# Side-chain swaps in a minibinder for a TlpA family reductase

How can a binder cover a surface that is part greasy and part polar? The site on this TlpA family protein disulfide reductase from Cytophagales combines a helical stretch of leucines and glycines with loops bearing polar and charged groups. Burying hydrocarbon is generally favorable, while burying a polar group costs it its contact with water.

Target: MIKPATLFLATFLLTVMSYAQVASDLPAMHVTGLDGKNFSVKSLKGKTVVVMFQPDCDHCQREATQIQENIAAFKPYQLYFITTATSAEIKKFAAEYKLNTYANVHFGTTTLGDILGTYGPIETPSLYIYNADGRLVKKFNGEANIHVVKKHL

Starting binder, 94 residues: SEEEERRETKEYLEKLYKVFEEEAKKVYEKYGGKATKEEFLREVERIFSNFYFRNKPTEPQFIALFKLYKLLQANYSPNILDSLELIKEFIEEV

In silico complex, binder last:
């Protein structure tokens, strides 16, 4: 006898696999900035870099240091650091790594469901480079060498 | 193998069950079995997010974890400890 939950899980699995496809354009993912304002990543204009991170992740901390030390290379881009951590944790991270001092660097929070539903399974840090038309130029899943990242900027 | 993959997925979710049980006890102490839907969803979000980033899944484990996450979001209870039975039943069906 097939339980209704078993049939529902099979149908749900097919739907989840469809939603887990990696986006090639700026995605319709909602983020809450440190100012409390909600925005969709899809609405961002101009060259964009999205960085998925967790504040307590040492690979993320190293990548944040490398980005800050090479911030001039990111000048043409709007840089968005996105996490599931709290606003308080983000503010502390941004200040500690001196990433809260640049007009082109932004921080925001969203849910696990939004990240995984949008990008599929990710490692942290992950870095996504989008051109001015909102198309994906390069993806780095996991900590990346900053000099390799700069080649795509 | 499929059997080994299923066993490893069950073991991964059983690790989640233990973590969820410990966190759910703390959540119960905080809200006294009277959590609002918003409070419940926030705590489920916190527990699953921390578990995911601290316990990197294989692809089958990710699929199972994400299904369970969505299942809990759809099954609000003012007493988050009630969710443990749902997690246990989900694991048995893997």

All structures and binding outcomes here are computed, not measured. Each design makes a swap in the reference, the best binder so far, and is compared with it. The starting binder is the first reference.

## F53Y

Binder F53, on helix 2, rests against target Q54, L112, I122 and T124. Could F53Y weaken the interaction?

Prediction: Yes, it likely weakens it greatly. No reliable binding pose emerges. The added hydroxyl may lack room or a polar partner among these residues.

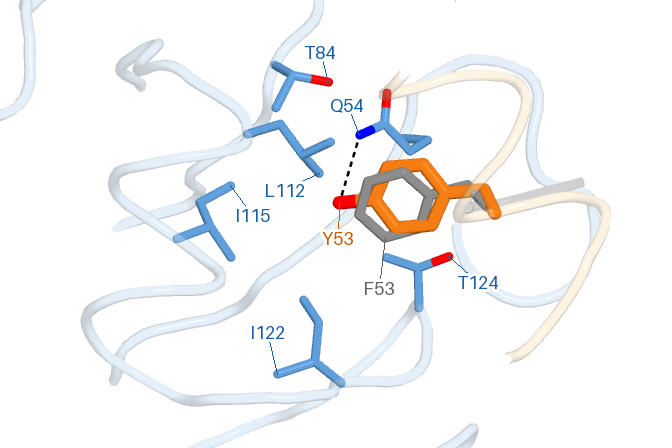
F53Y near target Q54, L112, I122 and T124, with the old side chain gray, the new one orange and target residues blue. These views use one predicted model apiece and draw its polar contacts as dashes; a bond that most other predictions lack is treated as absent in the text.

## F66R

Binder F66, on helix 3, lies against target G113 and L116. Would F66R make binding worse or better?

Prediction: Much worse. Arginine only grazes target L116 and G117. Its charged tip probably suits this nonpolar patch poorly.

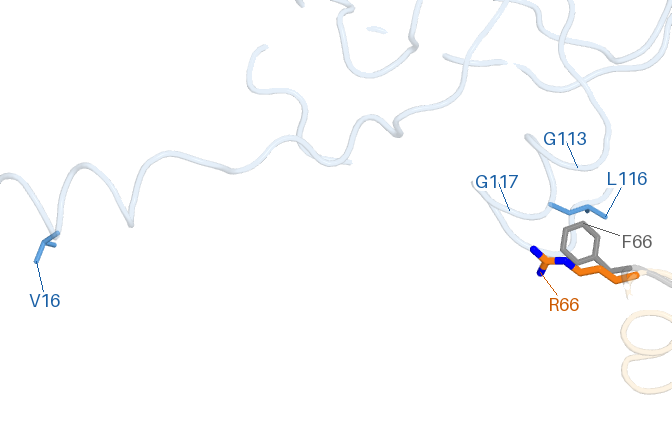
F66R with target G113, L116 and G117.

## K67L

Binder K67, on helix 3, touches target F12. What does K67L do to binding?

Prediction: It leaves binding about unchanged, so the reference stays. Leucine meets target L9, F12 and L13, and binder E93 picks up target K3. These contacts near the target's N-terminus apparently add little.

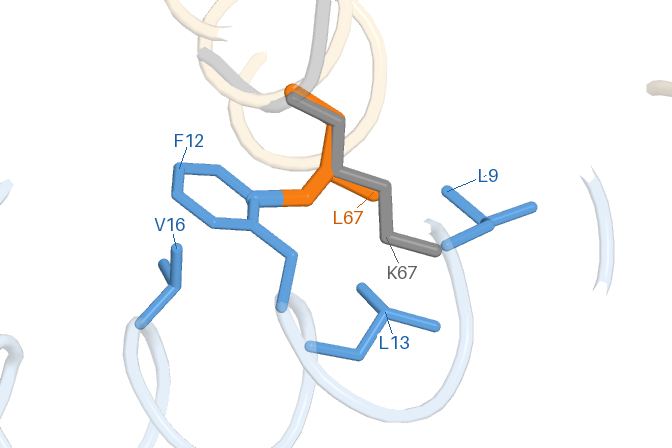
K67L with target L9, F12 and L13.

## Y69R

Binder Y69, on helix 3, covers target L112 and G113 and hydrogen-bonds to the G113 backbone. Is Y69R worth synthesizing for tighter binding?

Prediction: No, it probably binds far worse. The complex cannot be modeled with confidence. Arginine can donate hydrogen bonds, but may be a poor substitute for a rigid ring.

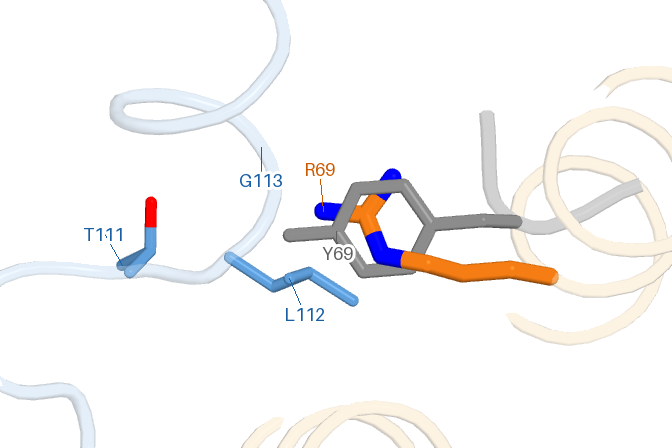
Y69R with target T111, L112 and G113.

## Y52F

Binder Y52, on helix 2, contacts target L112 and L116 and hydrogen-bonds to the backbone of target I122. Could Y52F weaken the interaction?

Prediction: Yes, it likely weakens it severely. Phenylalanine still touches both leucines, but the hydrogen bond is gone. Since only the hydroxyl is removed, that bond appears to be important.

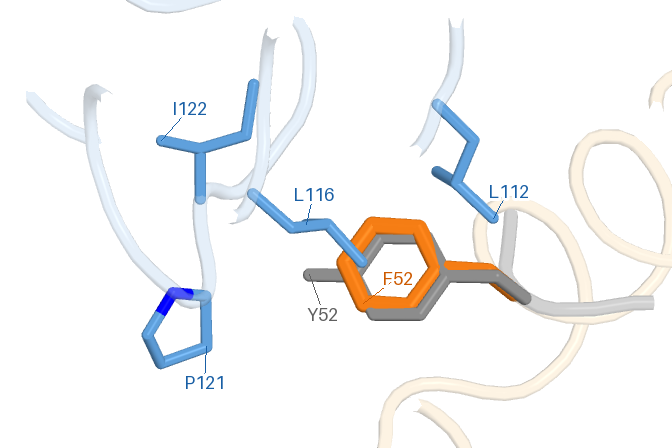
Y52F with target L112, L116 and I122.

## F66M

Binder F66 sets its ring against target G113 and L116. Hypothetically, would F66M make binding worse or better?

Prediction: Neither, and the reference keeps F66. Methionine holds the contact with target L116, though not G113. A long, nonpolar side chain seems able to stand in for the ring.

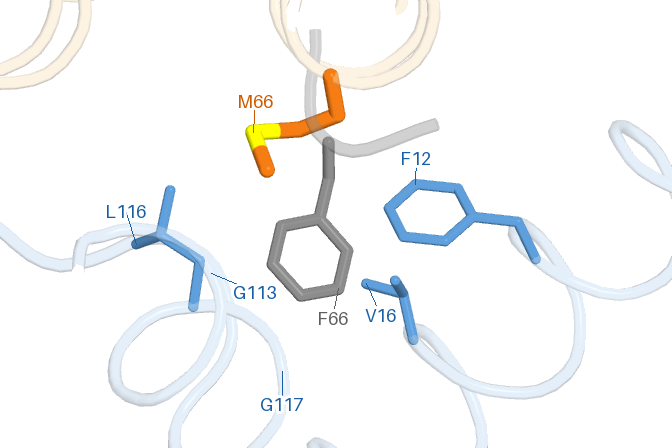
F66M with target G113, L116 and G117.

## Y52V

Binder Y52 spans target L112 and L116 and bonds to the I122 backbone. What does Y52V do to binding?

Prediction: It impairs binding badly, leaving no dependable pose. Valine lacks the hydroxyl and is probably too short to replace the ring's packing.

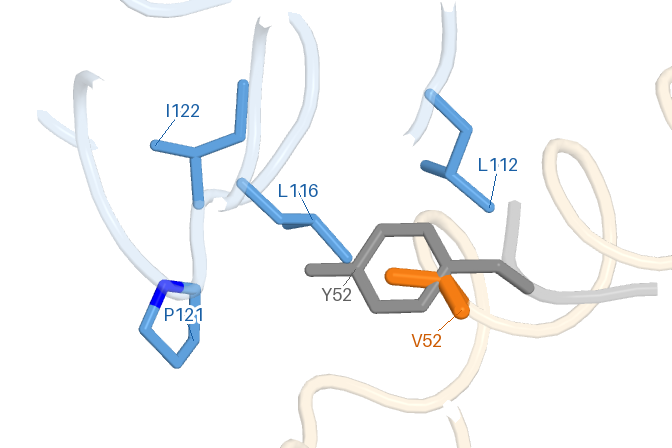
Y52V with target L112, L116 and I122.

## K67W

Binder K67 leans on target F12. Is K67W worth making if the goal is tighter binding?

Prediction: Probably not; binding looks unchanged, and the reference keeps K67. Tryptophan touches target L7 instead. With lysine, leucine and tryptophan faring alike, this position seems to contribute little.

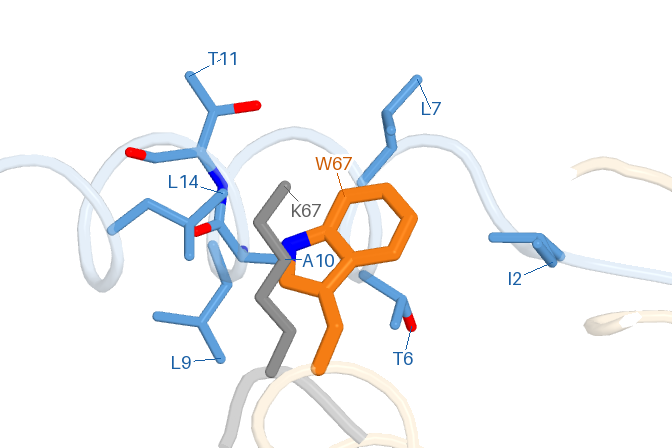
K67W with target L7, L9 and A10.

## S49I

Binder S49, on helix 2, hydrogen-bonds to target T84. Could S49I weaken the interaction?

Prediction: Yes, it likely weakens it sharply. The binder's placement becomes uncertain. Isoleucine removes the hydroxyl and adds branched bulk, and either change could be responsible.

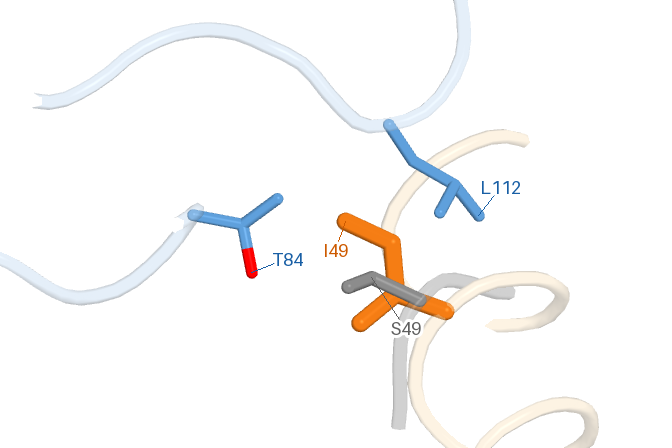
S49I with target T84 and L112.

## E59R

Binder E59, on helix 3, has no consistent contact with the target. Would E59R make binding worse or better?

Prediction: Neither better nor worse, so E59 stays. Arginine just brushes target V16 and P121. Neither offers a charged partner, which may be why reversing the charge matters so little.

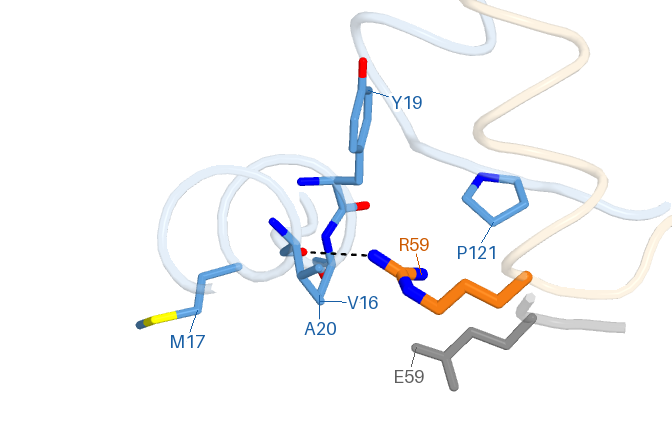
E59R with target V16 and P121.

## Y52M

Binder Y52 pairs packing against target L112 and L116 with a hydrogen bond to target I122. How does Y52M affect binding?

Prediction: It impairs binding greatly. No convincing complex results. Methionine is long and greasy, but cannot donate the hydrogen bond that this position appears to need.

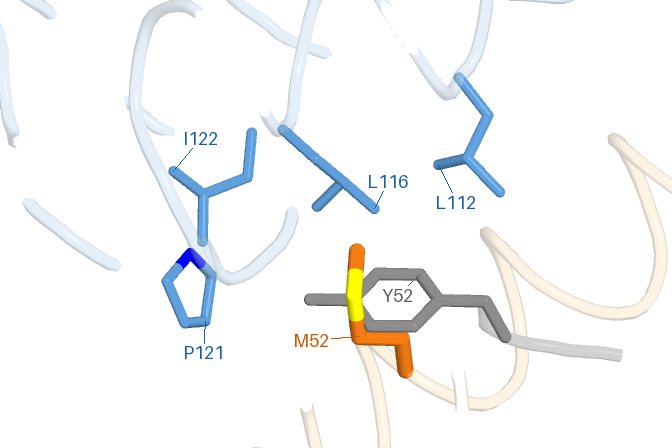
Y52M with target L112, L116 and I122.

## Y69S

Binder Y69 lies over target L112 and G113, bonding to the glycine's backbone. Is Y69S worth synthesizing for tighter binding?

Prediction: No, it probably binds far worse, with no trustworthy pose. Serine has a hydroxyl, but presumably holds it too far from the target and supplies little packing surface.

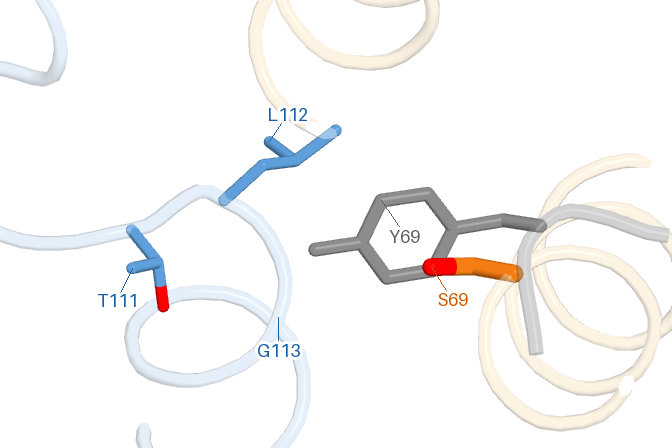
Y69S with target T111, L112 and G113.

## Y52L

Binder Y52 reaches across target L112 and L116 to the I122 backbone. Could Y52L weaken the interaction?

Prediction: Yes, likely by a wide margin. The model finds no secure placement. Leucine, like phenylalanine, valine and methionine, has no hydroxyl, which suggests that hydrophobic contact alone is insufficient here.

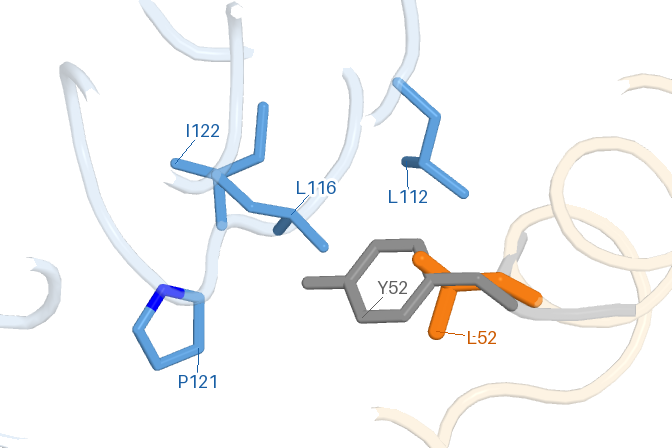
Y52L with target L112, L116 and I122.

## F66V

Binder F66 covers target G113 and L116. Would F66V make binding worse or better?

Prediction: Much worse, and the pose is unreliable. Valine is nonpolar but short, and its branching is less suited to a helix. Taken with arginine and methionine, this suggests the position needs both reach and nonpolar character.

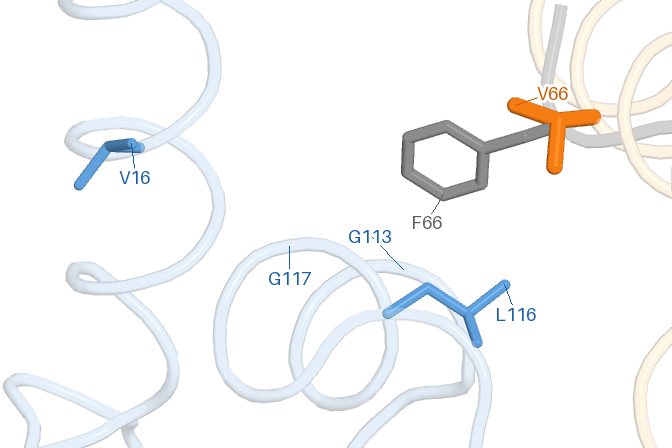
F66V with target G113, L116 and G117.

## L65F

Binder L65, on helix 3, makes no lasting contact with the target. What does L65F do to binding?

Prediction: It enhances binding greatly, and this design becomes the reference. Phenylalanine reaches target L112. Binder S49 now touches that leucine too, and binder F66 gains target G117. The larger ring probably fills space beside L112 and helps its neighbors settle against the target.

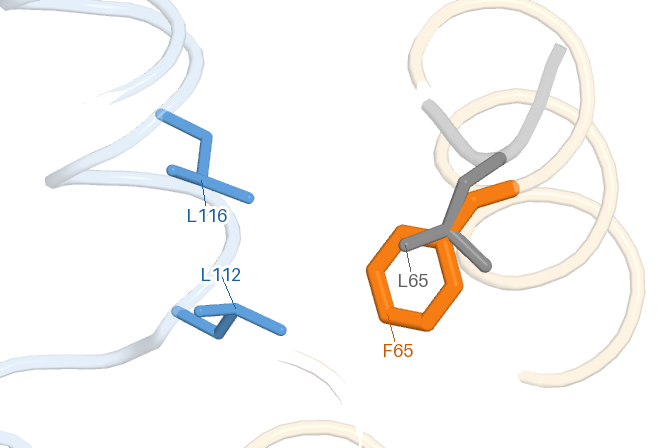
L65F with target L112 and L116.

## E45D

Binder E45, on helix 2, contacts target T111 and L112 and hydrogen-bonds to the L112 backbone. Is E45D, added to the L65F reference, worth synthesizing for tighter binding?

Prediction: Yes, likely worth it; it improves on the reference and replaces it. Aspartate keeps the same contacts, while binder S49 gains packing against target T84. The shorter side chain may make its hydrogen bond with less loss of flexibility, though the contacts do not settle the cause.

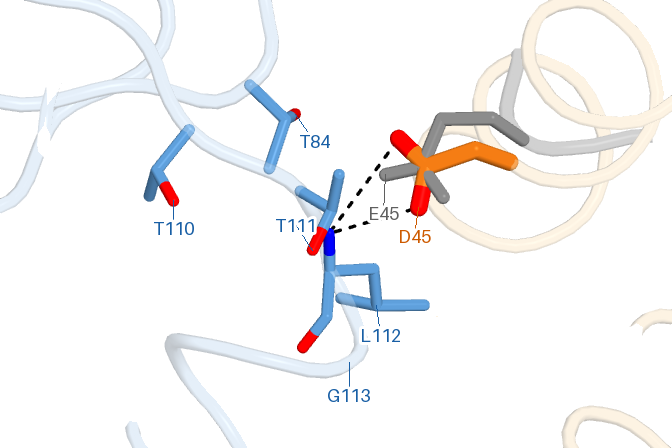
E45D with target T84, T111 and L112.

## The resulting binder

The best design is E45D/L65F, predicted to bind far better than the starting binder, with a confidently modeled interface.

Sequence: SEEEERRETKEYLEKLYKVFEEEAKKVYEKYGGKATKEEFLREVDRIFSNFYFRNKPTEPQFIAFFKLYKLLQANYSPNILDSLELIKEFIEEV

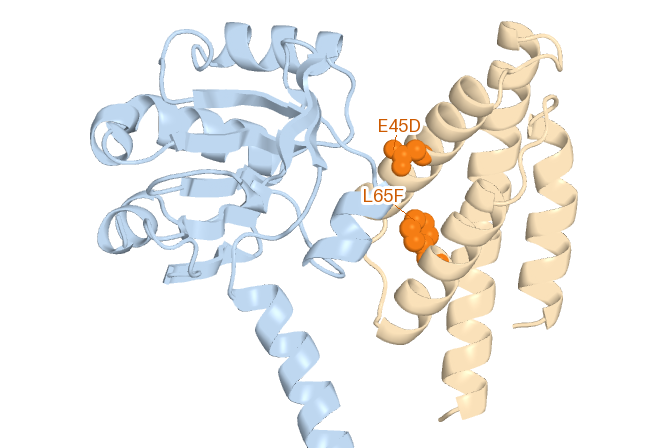
The whole final complex, with the target pale blue, the binder pale orange and the side chains changed by E45D/L65F as orange spheres.

## What this target wants from a binder

The predictions favor close packing around target L112 and L116. Binder F53, F65, Y52 and Y69 surround L112, while Y52, F62 and F66 cover L116. Phenylalanine is preferred to leucine at binder position 65, and position 66 accepts a long nonpolar side chain, phenylalanine or methionine.

They also favor well-placed hydrogen bonds: binder Y52 to the target's I122 backbone, Y69 to its G113 backbone, D45 to its L112 backbone, and S49 to its T84. The final model adds salt bridges from binder R54 to target D56 and from binder K56 to target E123, although no swap tests them.

Binder positions 59 and 67 tolerate the swaps tried without predicted gain. The predictions argue against losing either tyrosine at 52 or 69, adding a hydroxyl at 53, putting a bulky hydrophobe at 49, or placing a short or charged side chain at 66.